# Mutating a minibinder against an anti-sigma factor antagonist

The target is an anti-sigma factor antagonist from Pseudomonadota.

Target sequence: MNIDVDRRDEAIVATVQAPRLDAAQASAFRTALLDVVKDGPTARLVLDLQAVKMIDSSGLGVLVSVLKSMGGRGSIAIAGASAAVQGVFKLTRLDRVFPLHDSVAAALAA

Starting binder sequence: PSEEDEELEKIAEYLEKQIEKHYEKGNLEDLLEFLKDLIDLIEDEKEDEEYLKILKEAVEKVKEIIKEEKEEEEE

Here is the predicted structure of the unmutated complex.
Amino acid sequence: MNIDVDRRDEAIVATVQAPRLDAAQASAFRTALLDVVKDGPTARLVLDLQAVKMIDSSGLGVLVSVLKSMGGRGSIAIAGASAAVQGVFKLTRLDRVFPLHDSVAAALAA
Amino acid sequence: PSEEDEELEKIAEYLEKQIEKHYEKGNLEDLLEFLKDLIDLIEDEKEDEEYLKILKEAVEKVKEIIKEEKEEEEE
């Protein structure tokens, strides 16, 4: 899975370059995100989903499991998600766990 | 309040559809893991008590389906 990573002093910005985060992609997505956070489990991760058109419970499960691996001291914020993707987060109430922002810049300013 | 009840009903319908999808694909264990992890994340939030109930009911339904599948394979 292609994830572009930008490591900054205040956060890690990860841009997911896949159109779907579903069961077919879940294993690769999990492995890639765990690698991103492995050096700083207390890091602030900003996940840019602007290229993602669809996410289901398998993709959401990856996000939840990665957040749990960060031991309660790390965080994951979502940037650039489409209305359809935001709807899935809101429907599952995961927008309370993963704050949604219109852009990476907005997420970093929070 | 009827607005919260409508939201909870939509969540329940979504979960029913996810159970059906995962059953057809043969990956209900992935759904079970997701539901358990979600419960762990929100369990301490009092305002989510009705949602927690819906999630726990979905977990039990998924467990029962998985148990029935395993019994059929062994027989």
């Amino acid at each position: 899975m292609n994830i572009d990573v930008d490591r900054r002093d205040e956060a890690i910005v990860a841009t997911v370059q896949a159109p779907r985060l579903d069961a077919a992609q879940a294993s690769a997505f999990r492995t890639a995100l765990l690698d991103v956070v492995k050096d700083g489990p207390t890091a602030r991760l900003v996940l840019d989903l602007q290229a993602v058109k669809m996410i289901d419970s398998s993709g959401l499960g990856v996000l939840v499991s990665v957040l749990k691996s960060m031991g309660g001291r790390g965080s994951i914020a979502i940037a650039g998600a489409s209305a359809a993707v935001q709807g899935v987060f809101k429907l599952t109430r995961l927008d309370r766990v993963f704050p949604l922002h219109d852009s990476v810049a907005a997420a970093l300013a929070a | 309040p009827s607005e919260e009840d409508e939201e909870l009903e939509k969540i329940a319908e979504y979960l029913e559809k996810q159970i059906e999808k995962h059953y057809e694909k043969g990956n209900l264990e992935d759904l079970l893991e997701f539901l358990k992890d979600l419960i762990d994340l929100i369990e301490d939030e009092k305002e989510d008590e009705e949602y927690l109930k819906i999630l726990k009911e979905a977990v039990e339904k998924v467990k029962e389906i998985i148990k029935e599948e395993k019994e059929e394979e062994e027989e």

Every structure and binding outcome here comes from computation rather than experiment.

## Helix 1 and the first half of helix 2

The first candidate changes binder Ile11 to Leu and Lys36 to Asn, and against the starting design the computed effect is positive for binding. On helix 1, Leu11 rests against target Leu91 as isoleucine did, while position 36 on helix 2 has no lasting target contact either way. Binder Glu7 loses its salt bridge to target Arg93. These contacts don't explain the gain, and neither mutation can be credited alone. Both carry forward as the running best.

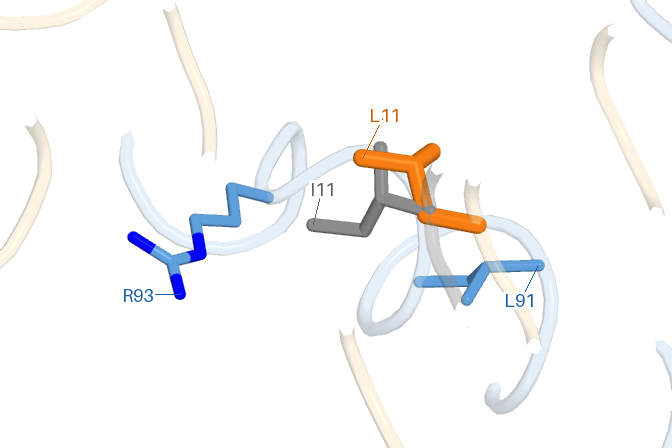
Ile11 to Leu near target Leu91 and Arg93, with the old side chain gray, the new one orange and target residues blue. In every panel, a dashed line is a polar contact in that particular model; some don't hold up in repeat predictions, and the text doesn't count them.

If Tyr14 is mutated to His, binding is predicted to be poorer than for the running best. This helix 1 tyrosine lies against target Leu91 and hydrogen bonds to the backbone of target Ser57. Histidine keeps only the leucine contact, so its smaller, more polar ring probably covers this surface less well.

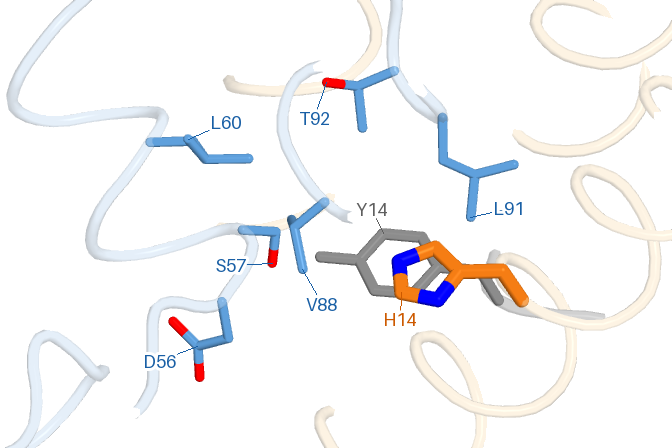
Tyr14 to His, with target Ser57, Leu60 and Leu91.

With Leu31 to His, modelled binding comes out weaker than for the running best. Leu31, on helix 2, only grazes target Ser57, whereas histidine forms a hydrogen bond to it. A new hydrogen bond need not be a net gain: it may fail to repay the cost of taking a polar group out of water, or of losing leucine's packing within the binder.

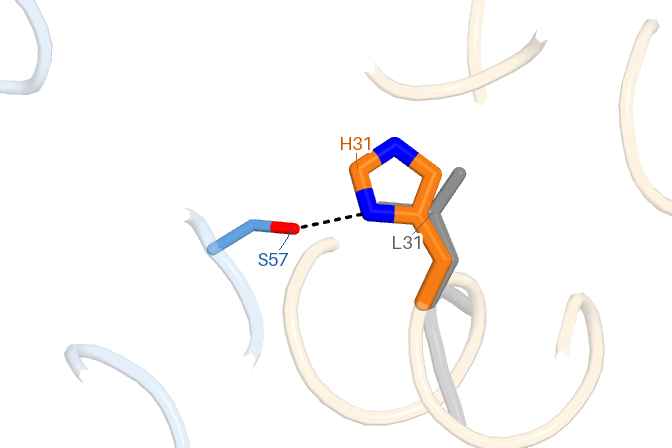
Leu31 to His beside target Ser57.

Tyr14 to Gln, computed against the running best, is strongly negative for binding. Glutamine loses the hydrogen bond to the target's Ser57 backbone and scarcely reaches target Leu91, and binder Ile42 also comes off target Arg93. A flexible polar chain seems a poor substitute for a broad ring beside a hydrophobic residue.

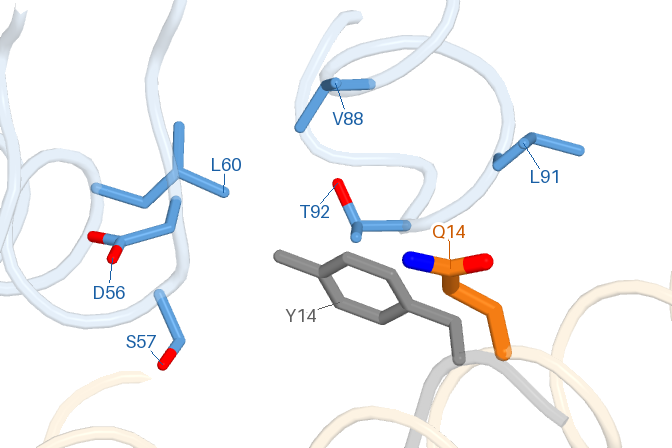
Tyr14 to Gln, with target Ser57, Val88 and Leu91.

If Phe34 is changed to Tyr, binding is expected to be poorer. From helix 2, the phenylalanine covers target Ser57, Leu60, Gly61 and Leu94. Tyrosine keeps all but Leu94, which suggests that the added hydroxyl sits awkwardly on this largely nonpolar patch. Elsewhere, binder Tyr14 picks up target Thr92 and binder Glu45 pairs with target Arg96, while binder Ile42 leaves target Arg93.

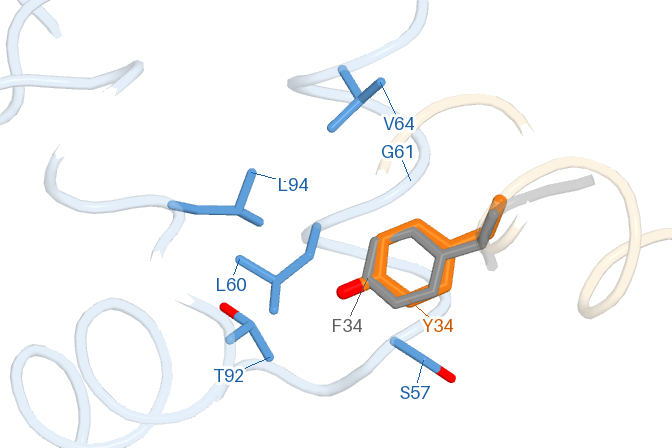
Phe34 to Tyr among target Ser57, Leu60, Gly61 and Leu94.

With Tyr14 to Leu, predicted binding is weaker than for the running best. Leucine still meets target Leu91, now joined by binder Lys10, but cannot make the hydrogen bond to the target's Ser57 backbone. Hydrophobic character alone appears insufficient here, perhaps because leucine lacks the reach and flat face of a large ring.

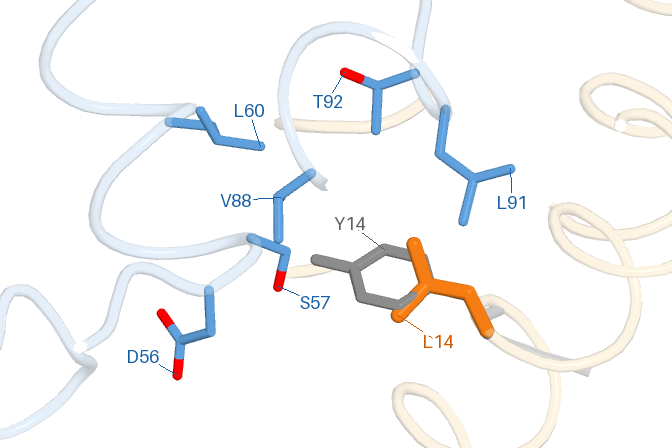
Tyr14 to Leu, with target Ser57, Leu91 and Thr92.

## Along helix 2

The computed effect of Asp37 to Pro is negative for binding relative to the running best. The aspartate sits against target Val64 and forms a salt bridge with target Lys68, while proline only brushes the two. Losing the charge pair is a plausible cause. Proline also lacks the backbone NH that a helix uses for hydrogen bonding, so distortion of helix 2 may contribute.

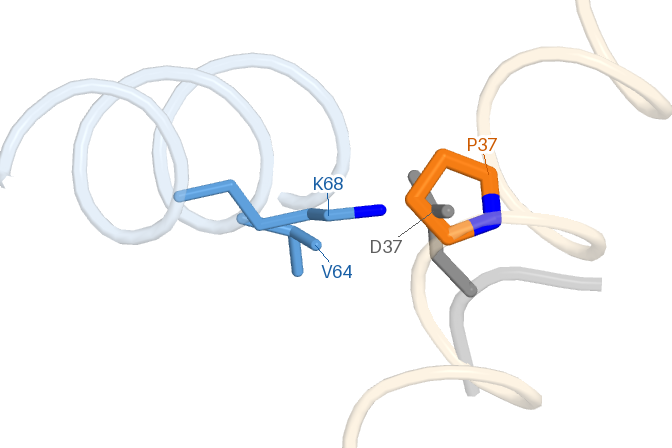
Asp37 to Pro opposite target Val64 and Lys68.

Mutate Phe34 to Ile, and the prediction is again poorer binding. Isoleucine retains target Gly61 but gives up target Ser57, Leu60 and Leu94, and a new contact between binder Tyr14 and target Thr92 does not compensate. A glycine in a helix leaves an open surface where a ring can lie, and a short branched chain probably cannot span it.

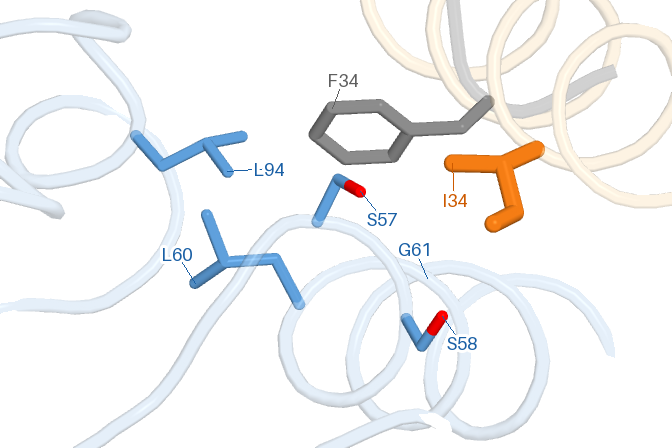
Phe34 to Ile, with target Ser57, Leu60, Gly61 and Leu94.

With Leu31 to Asn and Phe34 to Gln together, modelled binding comes out far weaker than for the running best. The candidate cannot be placed reliably on the target, so there are no new contacts to interpret. Amides replace both the leucine that skimmed target Ser57 and the ring that covered the patch around target Gly61. Lost hydrophobic surface is a reasonable suspect, though each mutation's share is unknown.

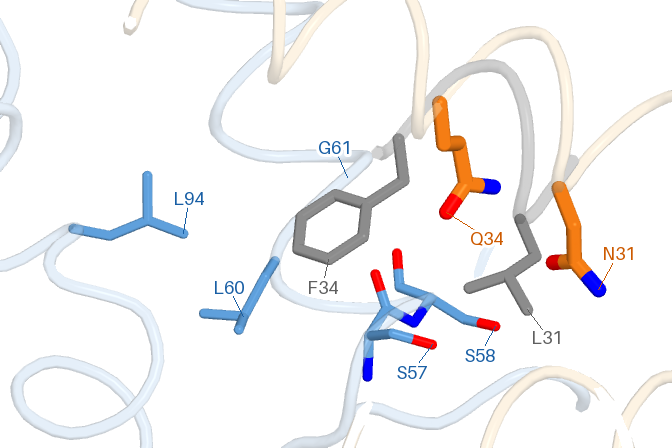
Phe34 to Gln and Leu31 to Asn, with target Ser57, Leu60, Gly61 and Leu94.

Leu41 to Phe computes as flat for binding against the running best. Leucine touches target Val64, and the ring extends that to target Leu94 and Val97, but binder Ile42 loses target Arg93. The gains and the loss may cancel. The position evidently has room for more bulk, but Leu41 stays.

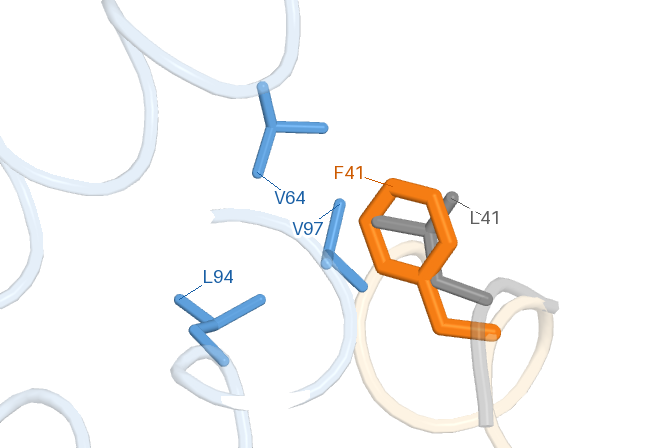
Leu41 to Phe facing target Val64, Leu94 and Val97.

## Around target Thr92 and Arg93, and the end of helix 1

If Asp37 to Val is combined with Tyr51 to Asp, binding is predicted to be much poorer. Val37 keeps the contact with target Val64 but has no charge for target Lys68. On helix 3, Tyr51 lay against target Thr92 and Arg93 and hydrogen bonded to the Thr92 backbone. Asp51 abandons the threonine, stays against Arg93 and forms salt bridges with target Arg93 and Arg96.

Meanwhile, binder Asp48 loses its own bridge to target Arg93, and binder Tyr14 gains target Thr92. Exposed charge pairs may be poor compensation for aromatic packing, but this candidate cannot separate that from the loss at position 37.

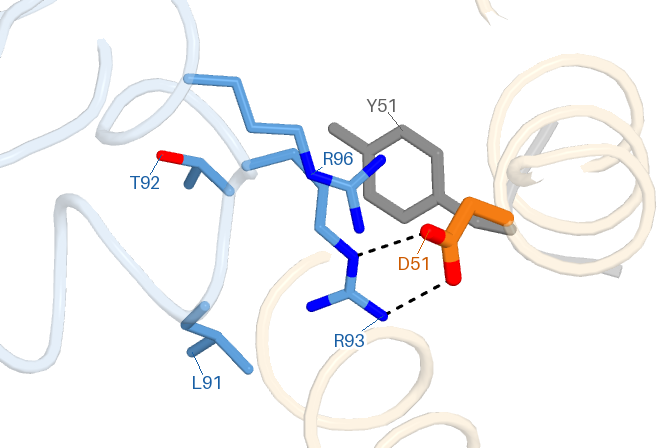
Tyr51 to Asp near target Thr92, Arg93 and Arg96.

With Ile42 to Phe, predicted binding is about equal to the running best. The helix 2 isoleucine contacts target Arg93, phenylalanine adds target Arg96 and Val97, and binder Glu4 gains a salt bridge to target Arg93. The contacts don't explain why these additions bring no benefit, and the mutation is not kept.

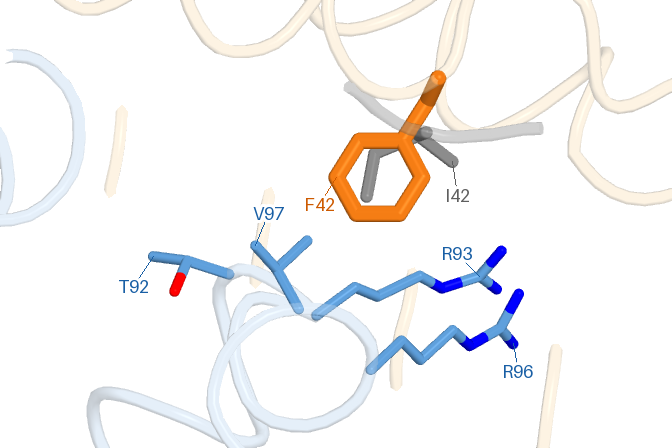
Ile42 to Phe, with target Arg93, Arg96 and Val97.

Compared with the running best, Lys25 to Val is flat for computed binding. Neither side chain holds a stable contact with the target from this spot at the end of helix 1, which fits the neutral result. Lys25 remains.

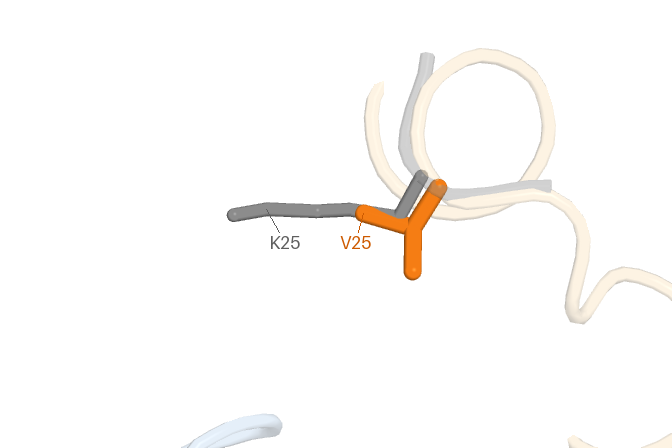
Lys25 to Val, with no target residue near enough to draw.

If Leu38 is mutated to Lys, binding is expected to be far poorer. The helix 2 leucine makes a hydrophobic contact with target Leu94. Lysine instead lies against target Thr92 and hydrogen bonds to its backbone. Binder Tyr51 gains a hydrogen bond to the target's Leu91 backbone, and binder Ile42 loses target Arg93. The likely problem is trading a nonpolar contact for a positive charge that is costly to bury, near a target segment already carrying arginines.

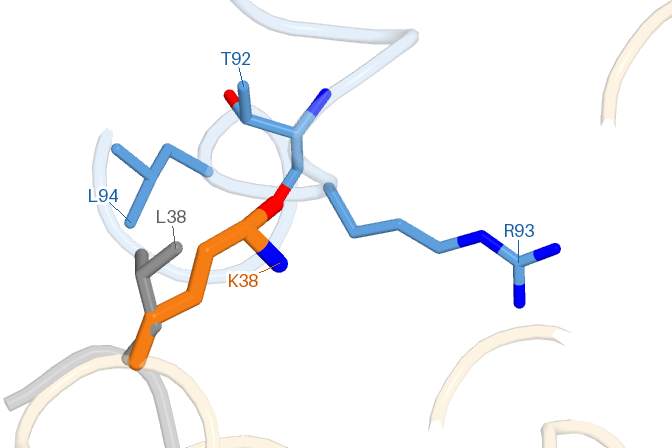
Leu38 to Lys beside target Thr92, Arg93 and Leu94.

With Tyr51 to Phe, modelled binding comes out stronger than for the running best. Removing the hydroxyl removes the hydrogen bond to the target's Thr92 backbone, yet the ring still sits against target Thr92 and Arg93. The ring therefore seems to be the useful part, and the hydroxyl may cost more to strip of water than its bond returns. Phe51 joins Leu11 and Asn36 in the running best.

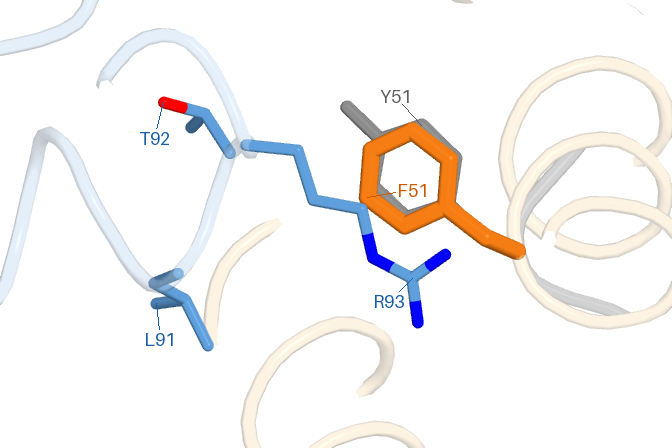
Tyr51 to Phe, with target Leu91, Thr92 and Arg93.

## The target-facing side of helix 1

Tyr14 to Trp, computed against this updated running best, is positive for binding. Tyrosine offered a contact with target Leu91 and a hydrogen bond to the target's Ser57 backbone. Tryptophan drops that bond but spreads across target Asp56, Ser57, Leu60, Val88, Leu91 and Thr92, while binder Gln18 now bonds to the Ser57 backbone. Taken with the histidine, glutamine and leucine results, this suggests that broad aromatic coverage is what the site rewards. Trp14 carries forward.

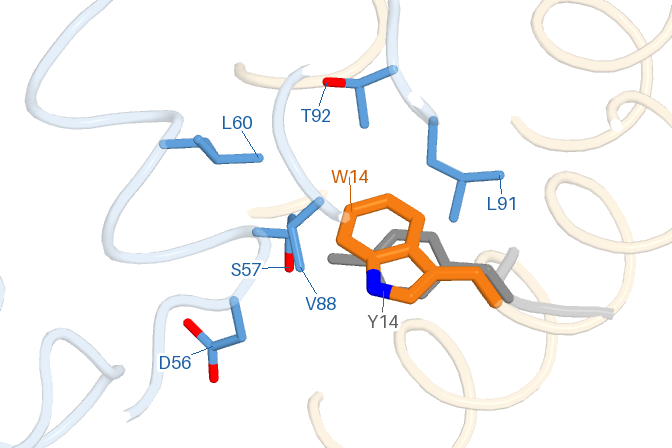
Tyr14 to Trp among target Asp56, Ser57, Leu60, Val88, Leu91 and Thr92.

If Lys21 is changed to Ala, binding is predicted to be comparable. The lysine forms a salt bridge with target Asp56, and alanine makes no persistent contact. That bridge apparently contributes little, as often happens when water competes well for both charges. The running best keeps Lys21.

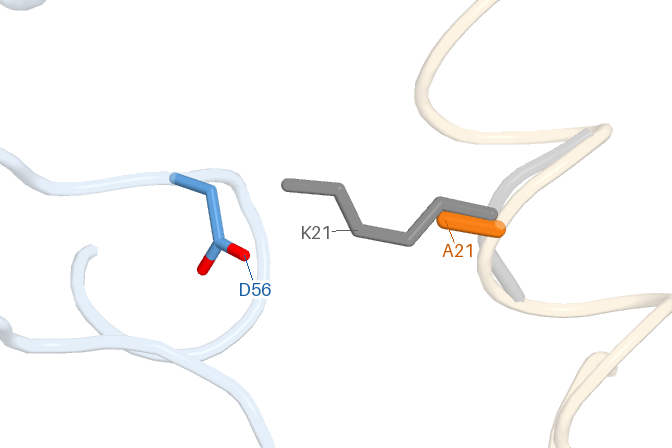
Lys21 to Ala near target Asp56.

With Leu11 to Tyr, computed binding comes out much weaker than for the running best. Both side chains touch target Leu91, but other contacts shift: binder Trp14 loses target Asp56, binder Ile42 loses target Arg93, and binder Phe51 loses target Thr92. The only addition is binder Glu47 against target Arg96. Such scattered losses suggest that the ring is too bulky here and nudges the partners out of alignment.

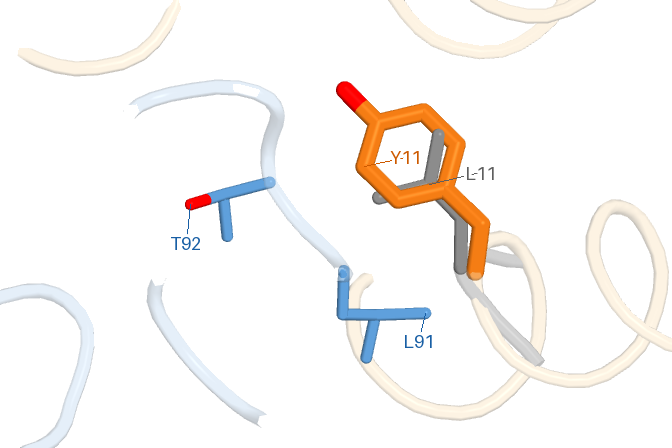
Leu11 to Tyr beside target Leu91 and Thr92.

Gln18 to Thr paired with Asp37 to Tyr computes as strongly negative for binding against the running best. Gln18 rests on target Ser57 and hydrogen bonds to both its side chain and backbone, whereas the shorter threonine hardly reaches it. On helix 2, Tyr37 touches target Val64 and Lys68 but cannot form aspartate's salt bridge. Binder Trp14 also loses target Asp56 and Leu60, and binder Leu41 loses target Val64. Either mutation, or both, could be responsible.

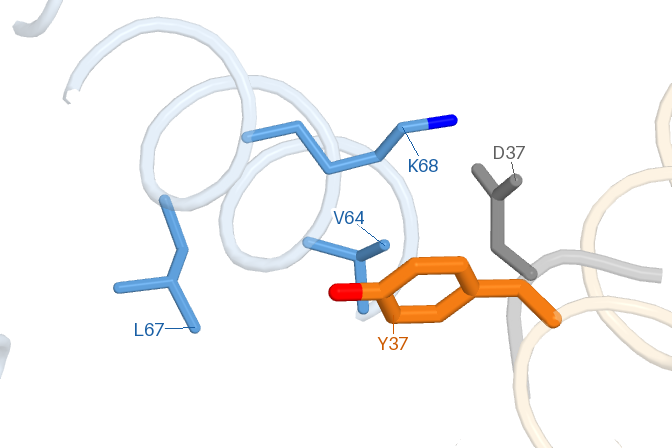
Asp37 to Tyr, with target Val64, Leu67 and Lys68.

## The whole interface

The overall best design carries Ile11 to Leu, Tyr14 to Trp, Lys36 to Asn and Tyr51 to Phe. Its predicted binding is far better than that of the starting design, and its interface is modelled with confidence.

Final binder sequence: PSEEDEELEKLAEWLEKQIEKHYEKGNLEDLLEFLNDLIDLIEDEKEDEEFLKILKEAVEKVKEIIKEEKEEEEE

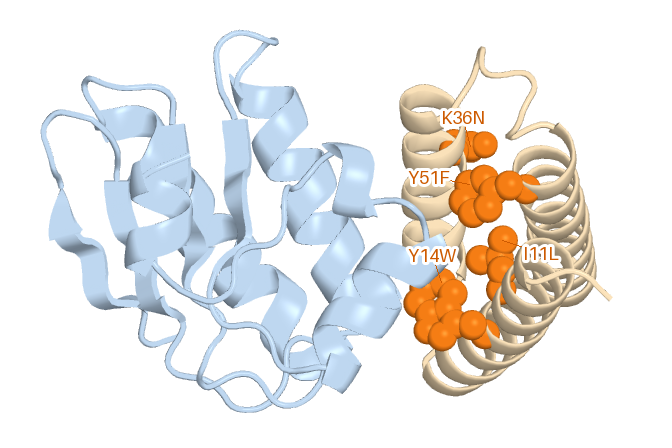
The final complex, with the target pale blue, the binder pale orange and side chains that differ from the start as orange spheres.

The predictions favor an interface built on three binder rings: Trp14 across the target surface from Ser57 to Leu91, Phe34 over target Leu60, Gly61 and Leu94, and Phe51 against target Thr92 and Arg93. At both 34 and 51, phenylalanine is preferred to tyrosine. Aliphatic side chains support the rings, with binder Leu38 on target Leu94 and binder Leu11 on target Leu91. Binder positions 41 and 42 each accept phenylalanine without benefit.

Around that core, the favored design keeps binder Gln18 and His22 hydrogen bonded to target Ser57, binder Asp37 paired with target Lys68, and binder Asp48 paired with target Arg93 and Arg96. The evidence here is thinner. Every candidate replacing Asp37 fares worse, but each involves proline or a second mutation. Gln18 changes only in a pair, and His22 and Asp48 are never varied. Binder Lys21 and Lys25 appear to matter little.

The predictions argue against smaller side chains at binder positions 14 and 34, tyrosine at 11, histidine at 31, proline at 37 and lysine at 38. Above all, they favor keeping well-fitted nonpolar packing over trading it for an extra hydrogen bond or salt bridge.